# Design review: a minibinder against a Larkinella DUF4249 protein

An isoleucine on a loop of the target, a DUF4249 family protein from Larkinella, meets two helices of the starting 93-residue minibinder. Around it lie strand residues, several lysines and another isoleucine-bearing loop. All structures and binding changes here come from computation, with nothing measured at the bench.

Target sequence: MKLKKYFILVFISLLGGCADRSFWVDDVSEKQTFIVKKSSPIPMIDPLVKVYVKGYLDGKALVYIPNGPGIIDDFYTIKLNKGYIKKGLSRAFTYQQFSIVYQPITAKSGHLEIDVDAP

Starting binder: SKDMAEVTKIAAKVYKHNTPETAKEAEKQLKKILPKFDVSELMTIVQFLAEDDGDHTEDEALMAIGKTIAEIFGEGDEAAKKIAKELKKLVNQ

Predicted structure:
């Protein structure tokens, strides 16, 4: 068990959340991929996935759900501009497991948290 | 490489004239050159940087595109700088 994952699990339990629902972008100058599993294996009526991004960037970046291996679709993409970030999207997405990708473009410094609601 | 130069020319065209028509044609051409790579990433980055919203300079945009193209071809910062210089030439002609 990696120390980083253990630390995140302890921290999130203090907040009453699941560790795989909040992701910290440790180095905003590097591309990062986060694996998300939906909360329930029970058949769902509501396929909505919600992604919330907050923090600060000194340049542009993307946060997206790939629609296939490495495929960026604008419908599943949050464009991030320089400055204070408080953005999200809510989209129907039926896969039980998927990725959230942070892709820097001109961003080199800052801090971001990505919160995912995937019921 | 000749493929890297052709990708650079296509990216410059989209950056210079960002319309749905130019983007669609560029994506078609890029898929022929880069059948194993996700061309939508390059296209998304180029089109986002072509939006002149004051968040970056032209040099910053072209360097970011250059880095993206270099990464696609497994090249490093030296190649990225060369590509950015070629992009600047193409965009400003």
């Amino acid at each position: 068990m990696k120390l980083k994952k253990y630390f995140i699990l302890v921290f999130i339990s203090l907040l009453g959340g699941c560790a795989d629902r909040s992701f910290w972008v440790d180095d905003v100058s590097e591309k990062q991929t986060f694996i998300v599993k939906k909360s329930s294996p029970i058949p769902m009526i509501d396929p909505l996935v919600k992604v919330y991004v907050k923090g600060y960037l000194d340049g542009k970046a993307l946060v997206y759900i790939p629609n296939g291996p490495g495929i960026i679709d604008d419908f599943y993409t949050i464009k991030l501009n320089k400055g204070y970030i408080k953005k999200g999207l809510s989209r129907a997405f039926t896969y039980q497991q998927f990725s959230i990708v942070y892709q820097p473009i001109t961003a080199k410094s800052g801090h971001l948290e990505i919160d995912v609601d995937a019921p | 490489s000749k493929d890297m130069a052709e990708v650079t020319k296509i990216a410059a065209k989209v950056y210079k004239h960002n319309t749905p028509e130019t983007a669609k044609e560029a994506e078609k051409q890029l898929k022929k050159i880069l059948p194993k790579f996700d061309v939508s990433e390059l296209m998304t980055i180029v089109q986002f940087l072509a939006e002149d919203d004051g968040d970056h300079t032209e040099d910053e945009a072209l360097m970011a595109i250059g880095k993206t193209i270099a990464e696609i071809f497994g090249e490093g910062d030296e190649a990225a700088k060369k590509i950015a210089k070629e992009l600047k030439k193409l965009v400003n002609q």

Each design modifies the parent sequence, meaning the best binder so far, and is judged against it. Replacements are always in the binder, and their contact partners belong to the target.

## Glu60Pro

Glu60, in binder helix 4, only grazes target Thr106. The way I see it, Glu60Pro is a large predicted loss for binding. The model cannot place the variant reliably. Proline lacks a backbone amide hydrogen and may distort the helix.

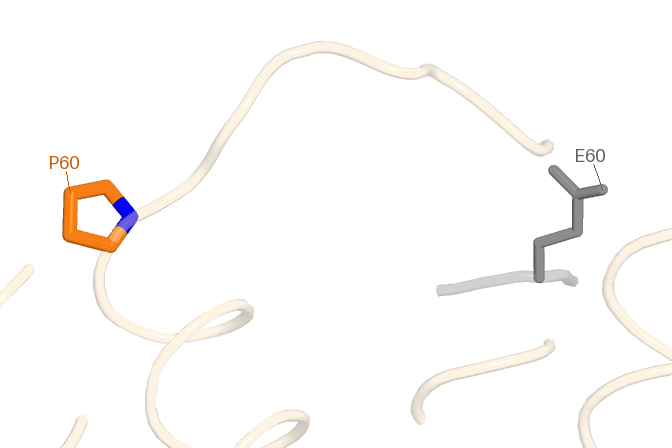
Glu60Pro overlaid on the parent's pose, with the old side chain gray, the new one orange and no target residue (blue in these close-ups) near enough to draw. Here and below, any dashes link polar atoms that lie close in one sampled model; the description keeps to bonds found in a majority of the models.

## His17Lys/Thr44Trp/Glu51Asp/Lys67Asn

Thr44 rests against target Ile72, Glu51 forms a salt bridge with target Lys79, and Lys67 sits near the like-charged target Lys108. His17 has no regular partner. By the model's reckoning, this variant is a much weaker binder than the parent. Its placement is uncertain. Tryptophan may be too bulky or aspartate too short, but neither is isolated.

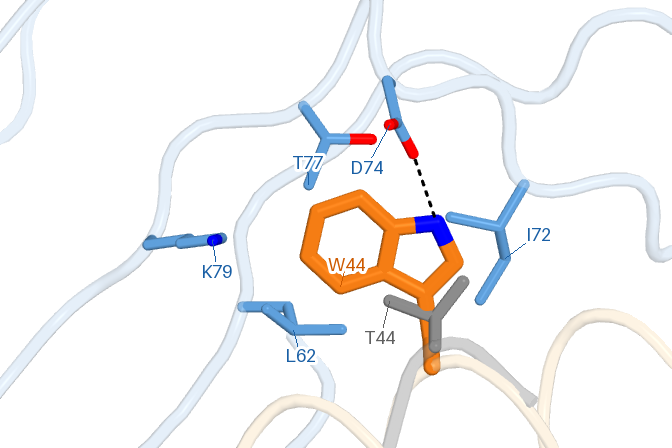
Thr44Trp with target Leu62, Ile72, Asp74, Thr77 and Lys79.

## Asp38Tyr/Asp53Leu/His56Glu/Ala64Gln

Asp38, His56 and Ala64 touch target Ile71, Lys60 and Ile105, respectively. Asp53 pairs with target Lys60 and hydrogen-bonds to Asn81. For this variant, the modelled interface binds worse, and no dependable arrangement emerges. Leucine cannot make Asp53's polar bonds, which is one possible cause.

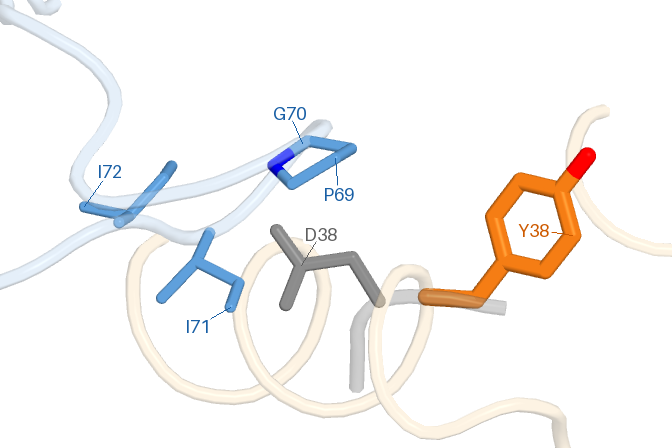
Asp38Tyr overlaid on the parent's pose, beside target Pro69 to Ile72.

## Asp53His

Here the loop aspartate bonded to target Lys60 and Asn81 changes alone. If the binder takes on Asp53His, its engagement will likely be severely impaired. The model finds no convincing complex, plausibly because histidine lacks the negative charge that suits the lysine.

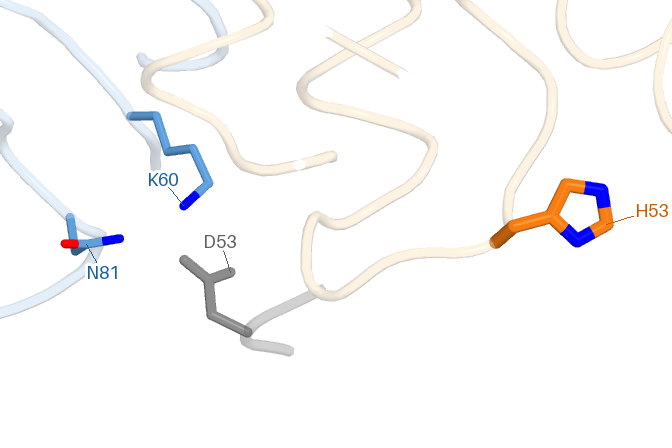
Asp53His overlaid on the parent's pose, with target Lys60 and Asn81.

## Phe48Gln

Phe48, in helix 3, nestles among target Lys60, Leu62, Lys79, Asn81 and Ile105. I read Phe48Gln as a large predicted loss, with no trustworthy placement. A polar amide is probably a poor substitute for a ring that covers both hydrophobic residues and the hydrocarbon stems of lysines.

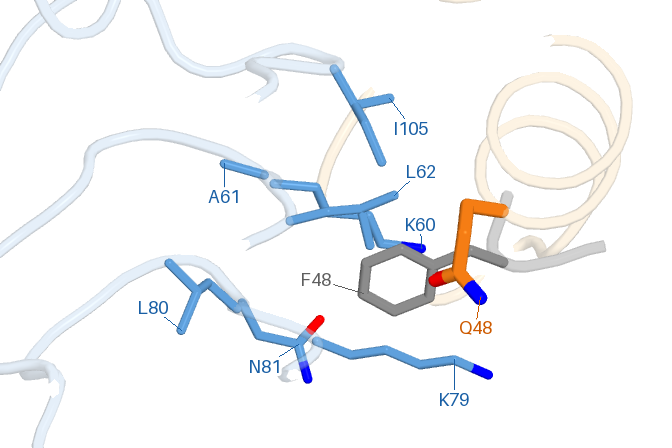
Phe48Gln among target Lys60, Leu62, Lys79, Asn81 and Ile105.

## Leu49Glu/Asp53Tyr/Asp55Tyr/Lys67Tyr

Leu49 touches target Ile105, and Lys67 neighbors target Lys108. Asp53 bonds to target Lys60 and Asn81, and Asp55 to Asn81 and the Lys82 backbone. The model rates this variant a far weaker binder and cannot settle its position. Putting charge beside isoleucine and swapping the loop's acids for bulky rings could both contribute.

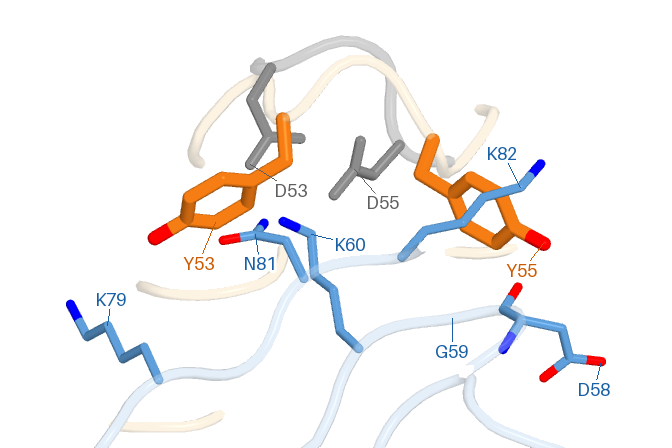
Asp55Tyr and Asp53Tyr overlaid on the parent's pose, near target Lys60, Lys79, Asn81 and Lys82.

## Ile45Leu

Ile45, in helix 3, lies against target Ile105. With Ile45Leu, the computed interface binds much worse, and the docking becomes unreliable. Leucine has the same size and similar hydrophobicity, so the position of the branch may matter.

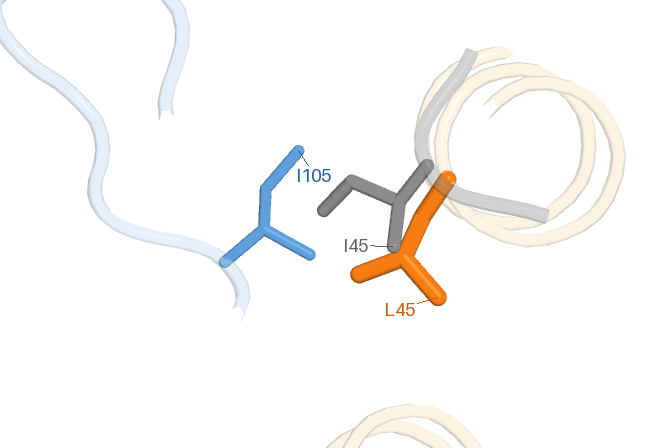
Ile45Leu beside target Ile105.

## Asp3Glu/Asp38Asn/Thr44Met/Gly66Ala

Asp38 touches target Ile71 and Thr44 touches target Ile72, while Asp3 and Gly66 have no lasting partners. If the binder takes on these replacements, engagement will likely be greatly enhanced, and this design becomes the parent sequence.

Met44 reaches target Leu62, Asp74 and Thr77, and the Phe48 backbone gains a hydrogen bond to target Lys60. Asn38 lets go of Ile71, and Glu3 and Ala66 stay out of contact. Methionine's flexible reach is an attractive explanation, but alanine may also steady helix 4, and the credit cannot be separated.

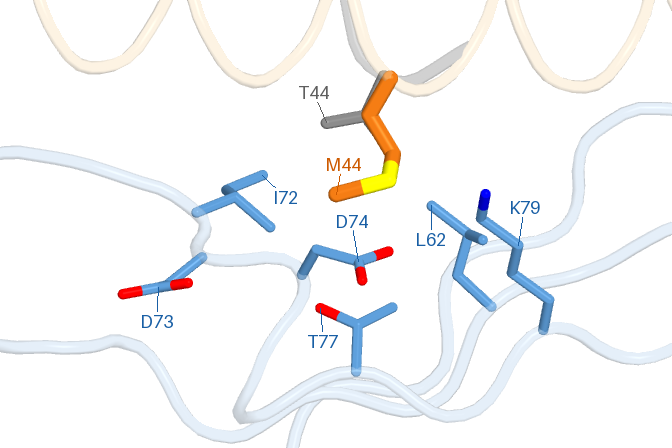
Thr44Met with target Leu62, Ile72, Asp74 and Thr77.

## Ala64Leu

Ala64 presents a methyl group from helix 4 to target Ile105. To my eye, Ala64Leu is a large loss in predicted binding. No credible complex forms in the model, suggesting too little room for leucine.

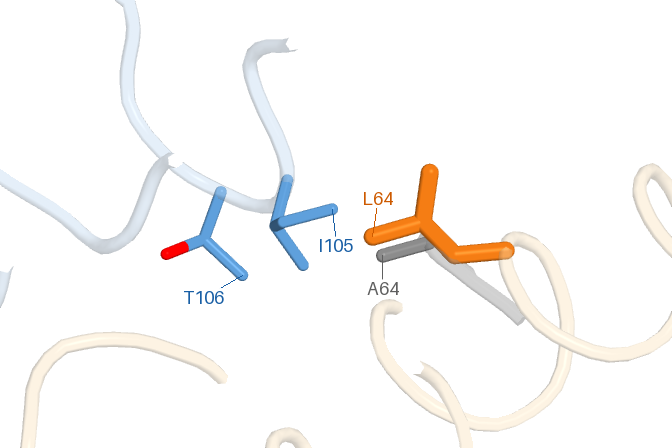
Ala64Leu near target Ile105 and Thr106.

## Ser40His

Ser40, in helix 3, touches target Ile72 and hydrogen-bonds to its backbone. By the model's reckoning, Ser40His is a weaker binder than the parent. Histidine merely brushes target Gly70, Ile71 and Ile72, and the hydrogen bond disappears. A small hydroxyl apparently fits this backbone better.

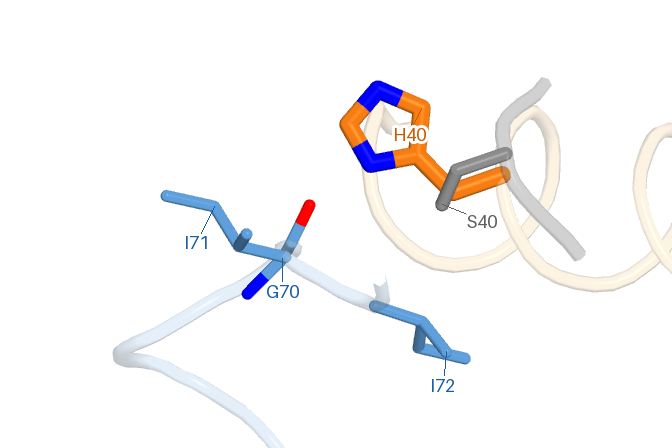
Ser40His beside target Gly70, Ile71 and Ile72.

## Asp55Glu

Asp55 lies against target Lys60 and Lys82, with hydrogen bonds to Asn81 and the Lys82 backbone. For Asp55Glu, the predicted interface binds far worse. Glutamate keeps only the backbone bond. Binder Asp53 also loses its bond to Asn81, and Phe48 its bond to Lys60. The charge is unchanged, so extra length probably displaces the loop.

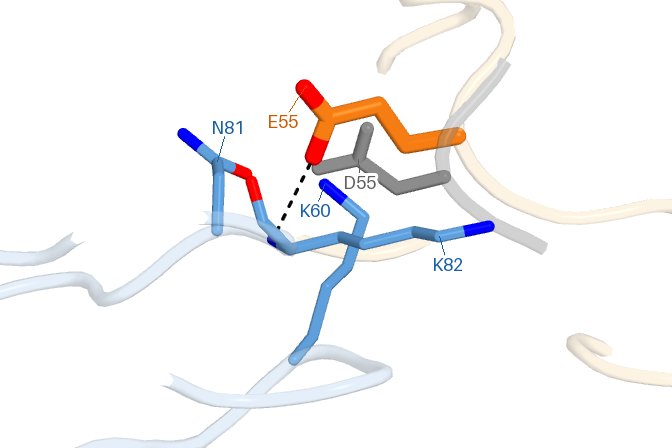
Asp55Glu with target Lys60, Asn81 and Lys82.

## Asp55Ser

The same aspartate, bonded to target Asn81 and the Lys82 backbone, now becomes serine. With Asp55Ser, engagement will likely be enhanced, and the replacement joins the parent sequence.

Serine gives up the Asn81 bond but keeps the other contacts. Binder Lys36, Asp53 and His56 gain packing against target Ile71, Asn81 and Thr106, respectively, while Ser40 loses its packing against Ile72. Compactness seems to matter more than charge at position 55.

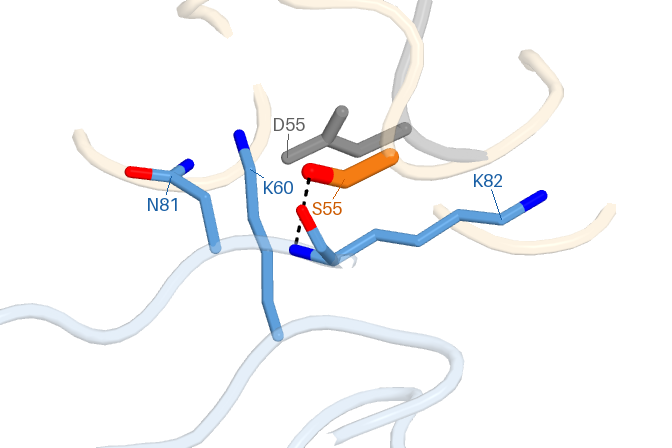
Asp55Ser with target Lys60, Asn81 and Lys82.

## Lys36Gln/Leu49Phe/Glu51Ile/Asp53Asn

Lys36 touches target Ile71, and Leu49 touches Ile105. Glu51 and Asp53 form salt bridges with target Lys79 and Lys60, and also hydrogen-bond to Lys60 and Asn81, respectively. As I see it, this set is a large predicted loss, leaving the binder's position unresolved. Neutralizing both acids is a plausible cause, though not an isolated one.

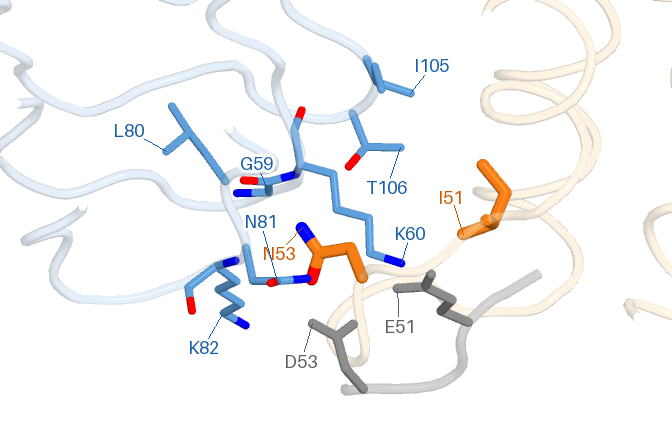
Glu51Ile and Asp53Asn overlaid on the parent's pose, near target Lys60, Asn81 and Lys82.

## Glu41Asn/Phe48Met/Glu60Arg/Ala64Ser

Glu41 touches target Ile72, Glu60 skims target Thr106, and Ala64 meets Ile105. Phe48 fills the patch around target Leu62, now including Leu80. The model judges this variant a much weaker binder.

The binder shifts. Asn41 gains hydrogen bonds to the backbone of target Gly70 and Ile72, and Ser64 to that of Ile105, while Arg60 stays marginal. Met48 misses target Leu80 and Asn81, and binder Lys36, Phe37 and Met44 each shed a contact. The new bonds apparently cannot repay the lost packing.

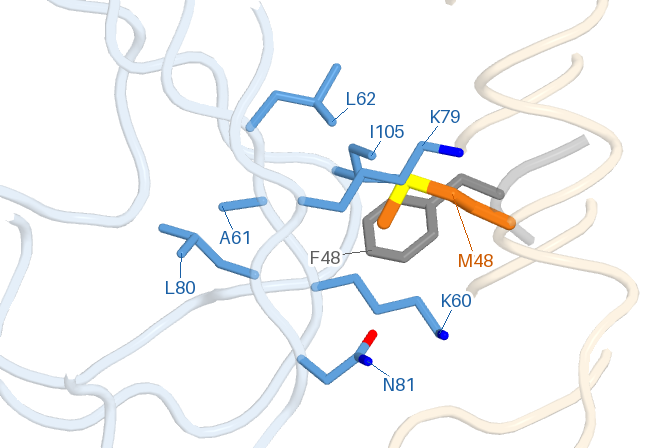
Phe48Met among target Lys60, Leu62, Lys79, Leu80, Asn81 and Ile105.

## Phe37Glu

Phe37, in helix 3, rests on target Gly70. For Phe37Glu, the modelled interface binds better, so it enters the parent sequence. Glutamate touches the same glycine, and the contacts do not explain the gain.

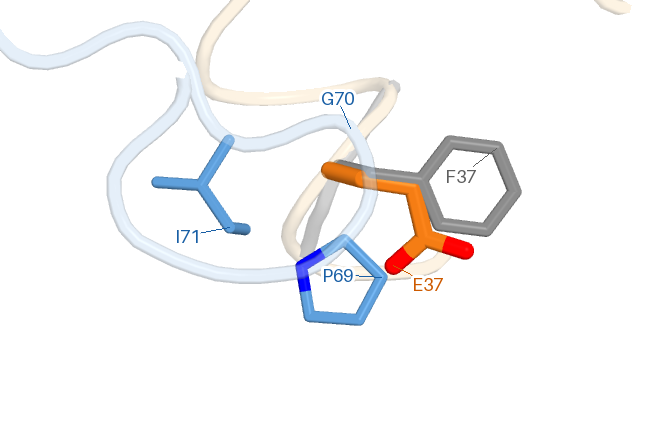
Phe37Glu beside target Pro69, Gly70 and Ile71.

## Leu49Phe

Leu49, in helix 3, leans on target Ile105. If the binder takes on Leu49Phe alone, engagement will likely be impaired.

The ring adds contacts with target Lys60 and Thr106, and binder Ser40, Glu41 and Ser55 gain interactions too. However, Phe48 and Glu51 lose their backbone bonds to Lys60, and Phe48 leaves target Leu80. The extra bulk seems to unseat its neighbors.

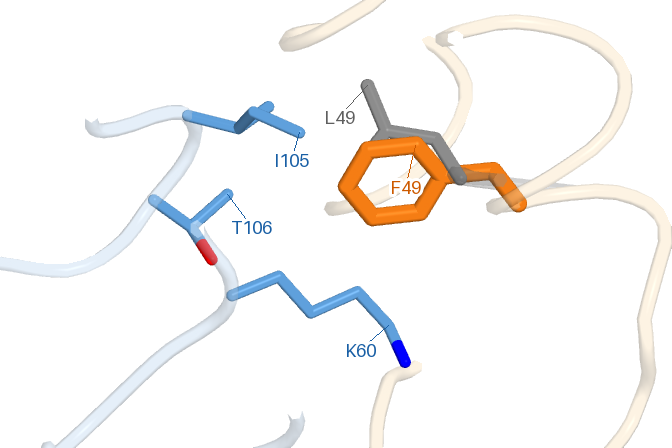
Leu49Phe with target Lys60, Ile105 and Thr106.

## Met44Thr/His56Gly/Gly74Asp/Gly76Asp

Met44 spans target Leu62, Ile72, Asp74 and Thr77. His56 hydrogen-bonds to target Lys60 and touches Thr106, while both glycines lack stable contacts. I take this set as a large predicted loss.

Thr44 retains only Ile72, and Gly56 and the new aspartates hold nothing. Ser40 picks up target Ile71, but Phe48 and Glu51 lose their backbone bonds to Lys60, and Phe48 leaves Leu80. This fits a role for Met44 and His56 without proving either.

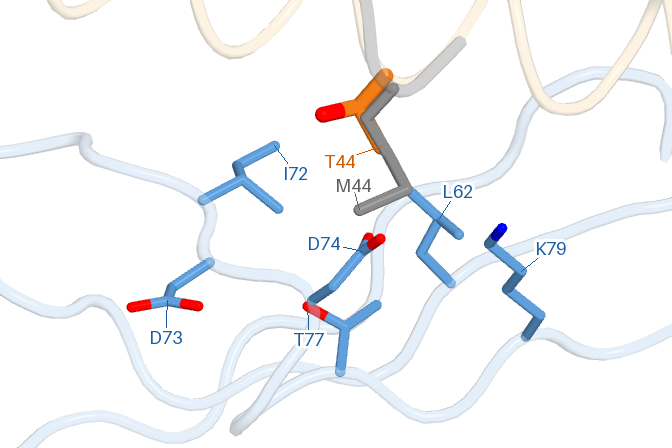
Met44Thr with target Leu62, Ile72, Asp74 and Thr77.

## Glu41Gly

Glu41, in helix 3, lies against target Ile72. By the model's reckoning, Glu41Gly is a far weaker binder. Glycine scarcely reaches Ile72, and binder Lys36, Glu37 and Phe48 lose target Ile71, Gly70 and Leu80, respectively. Removing the side chain probably costs both packing and helix stability.

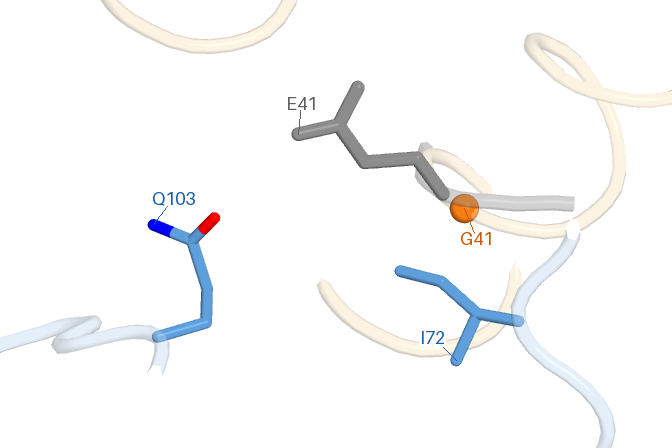
Glu41Gly near target Ile72 and Gln103.

## Glu37Ile/Ser40Trp/Phe48Val/Glu51Gln

Glu37 touches target Gly70, Ser40 bonds to the Ile72 backbone, Phe48 covers the Leu62 patch, and Glu51 pairs with target Lys79. For this variant, the computed interface binds much worse, with no reliable placement. A hydroxyl, the central ring and a charge vanish together, and any could be responsible.

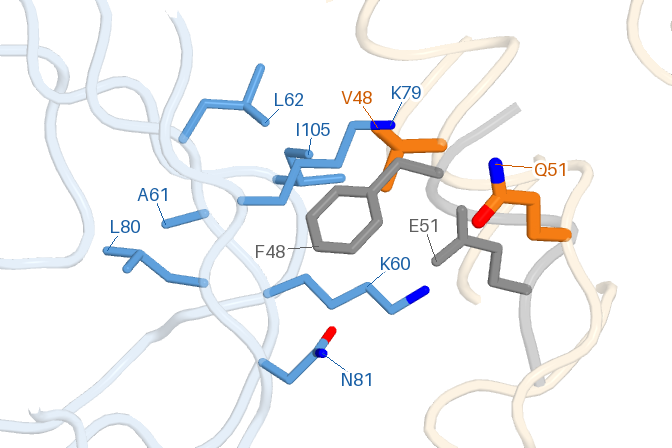
Phe48Val and Glu51Gln with target Lys60, Leu62, Lys79, Asn81 and Ile105.

## The resulting binder

The best design is Asp3Glu/Phe37Glu/Asp38Asn/Thr44Met/Asp55Ser/Gly66Ala. It is predicted to bind far better than the start, and its interface is modelled with confidence.

Final binder: SKEMAEVTKIAAKVYKHNTPETAKEAEKQLKKILPKENVSELMMIVQFLAEDDGSHTEDEALMAIAKTIAEIFGEGDEAAKKIAKELKKLVNQ

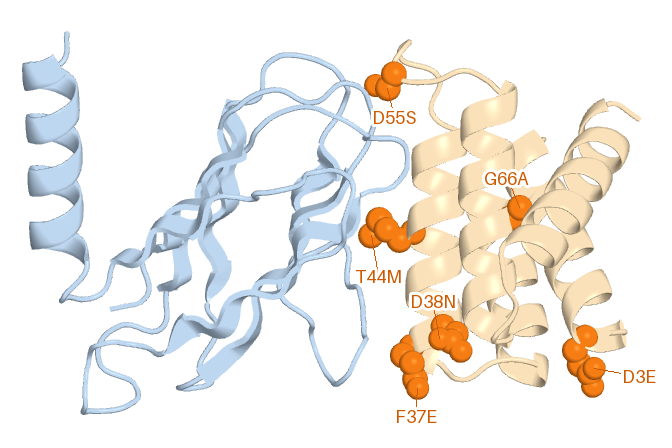
The final complex, with the target pale blue, the binder pale orange and side chains that differ from the start as orange spheres.

## What this target wants

The predictions favor a closely fitted hydrophobic center. Binder Phe48 covers the patch around target Leu62, while Ile45, Leu49 and small Ala64 surround target Ile105. Flexible Met44 extends that surface toward target Thr77, though its benefit appears only in combination.

At one edge, they favor Ser40's small hydroxyl against the target Ile72 backbone, a side chain at 41 that reaches Ile72, and glutamate over phenylalanine at 37. At the other, they favor acids at 51 and 53 for target Lys79 and Lys60, compact serine at 55, and His56 against Lys60. The evidence for 51 and 56 comes only from combined replacements.

They disfavor added bulk at 40, 49, 55 and 64, altered branching at 45, loss of the ring at 48 or the charge at 53, glycine at 41 and proline at 60. New contacts are not expected to help when they cost the packing of Phe48 or the binder's backbone bonds to target Lys60.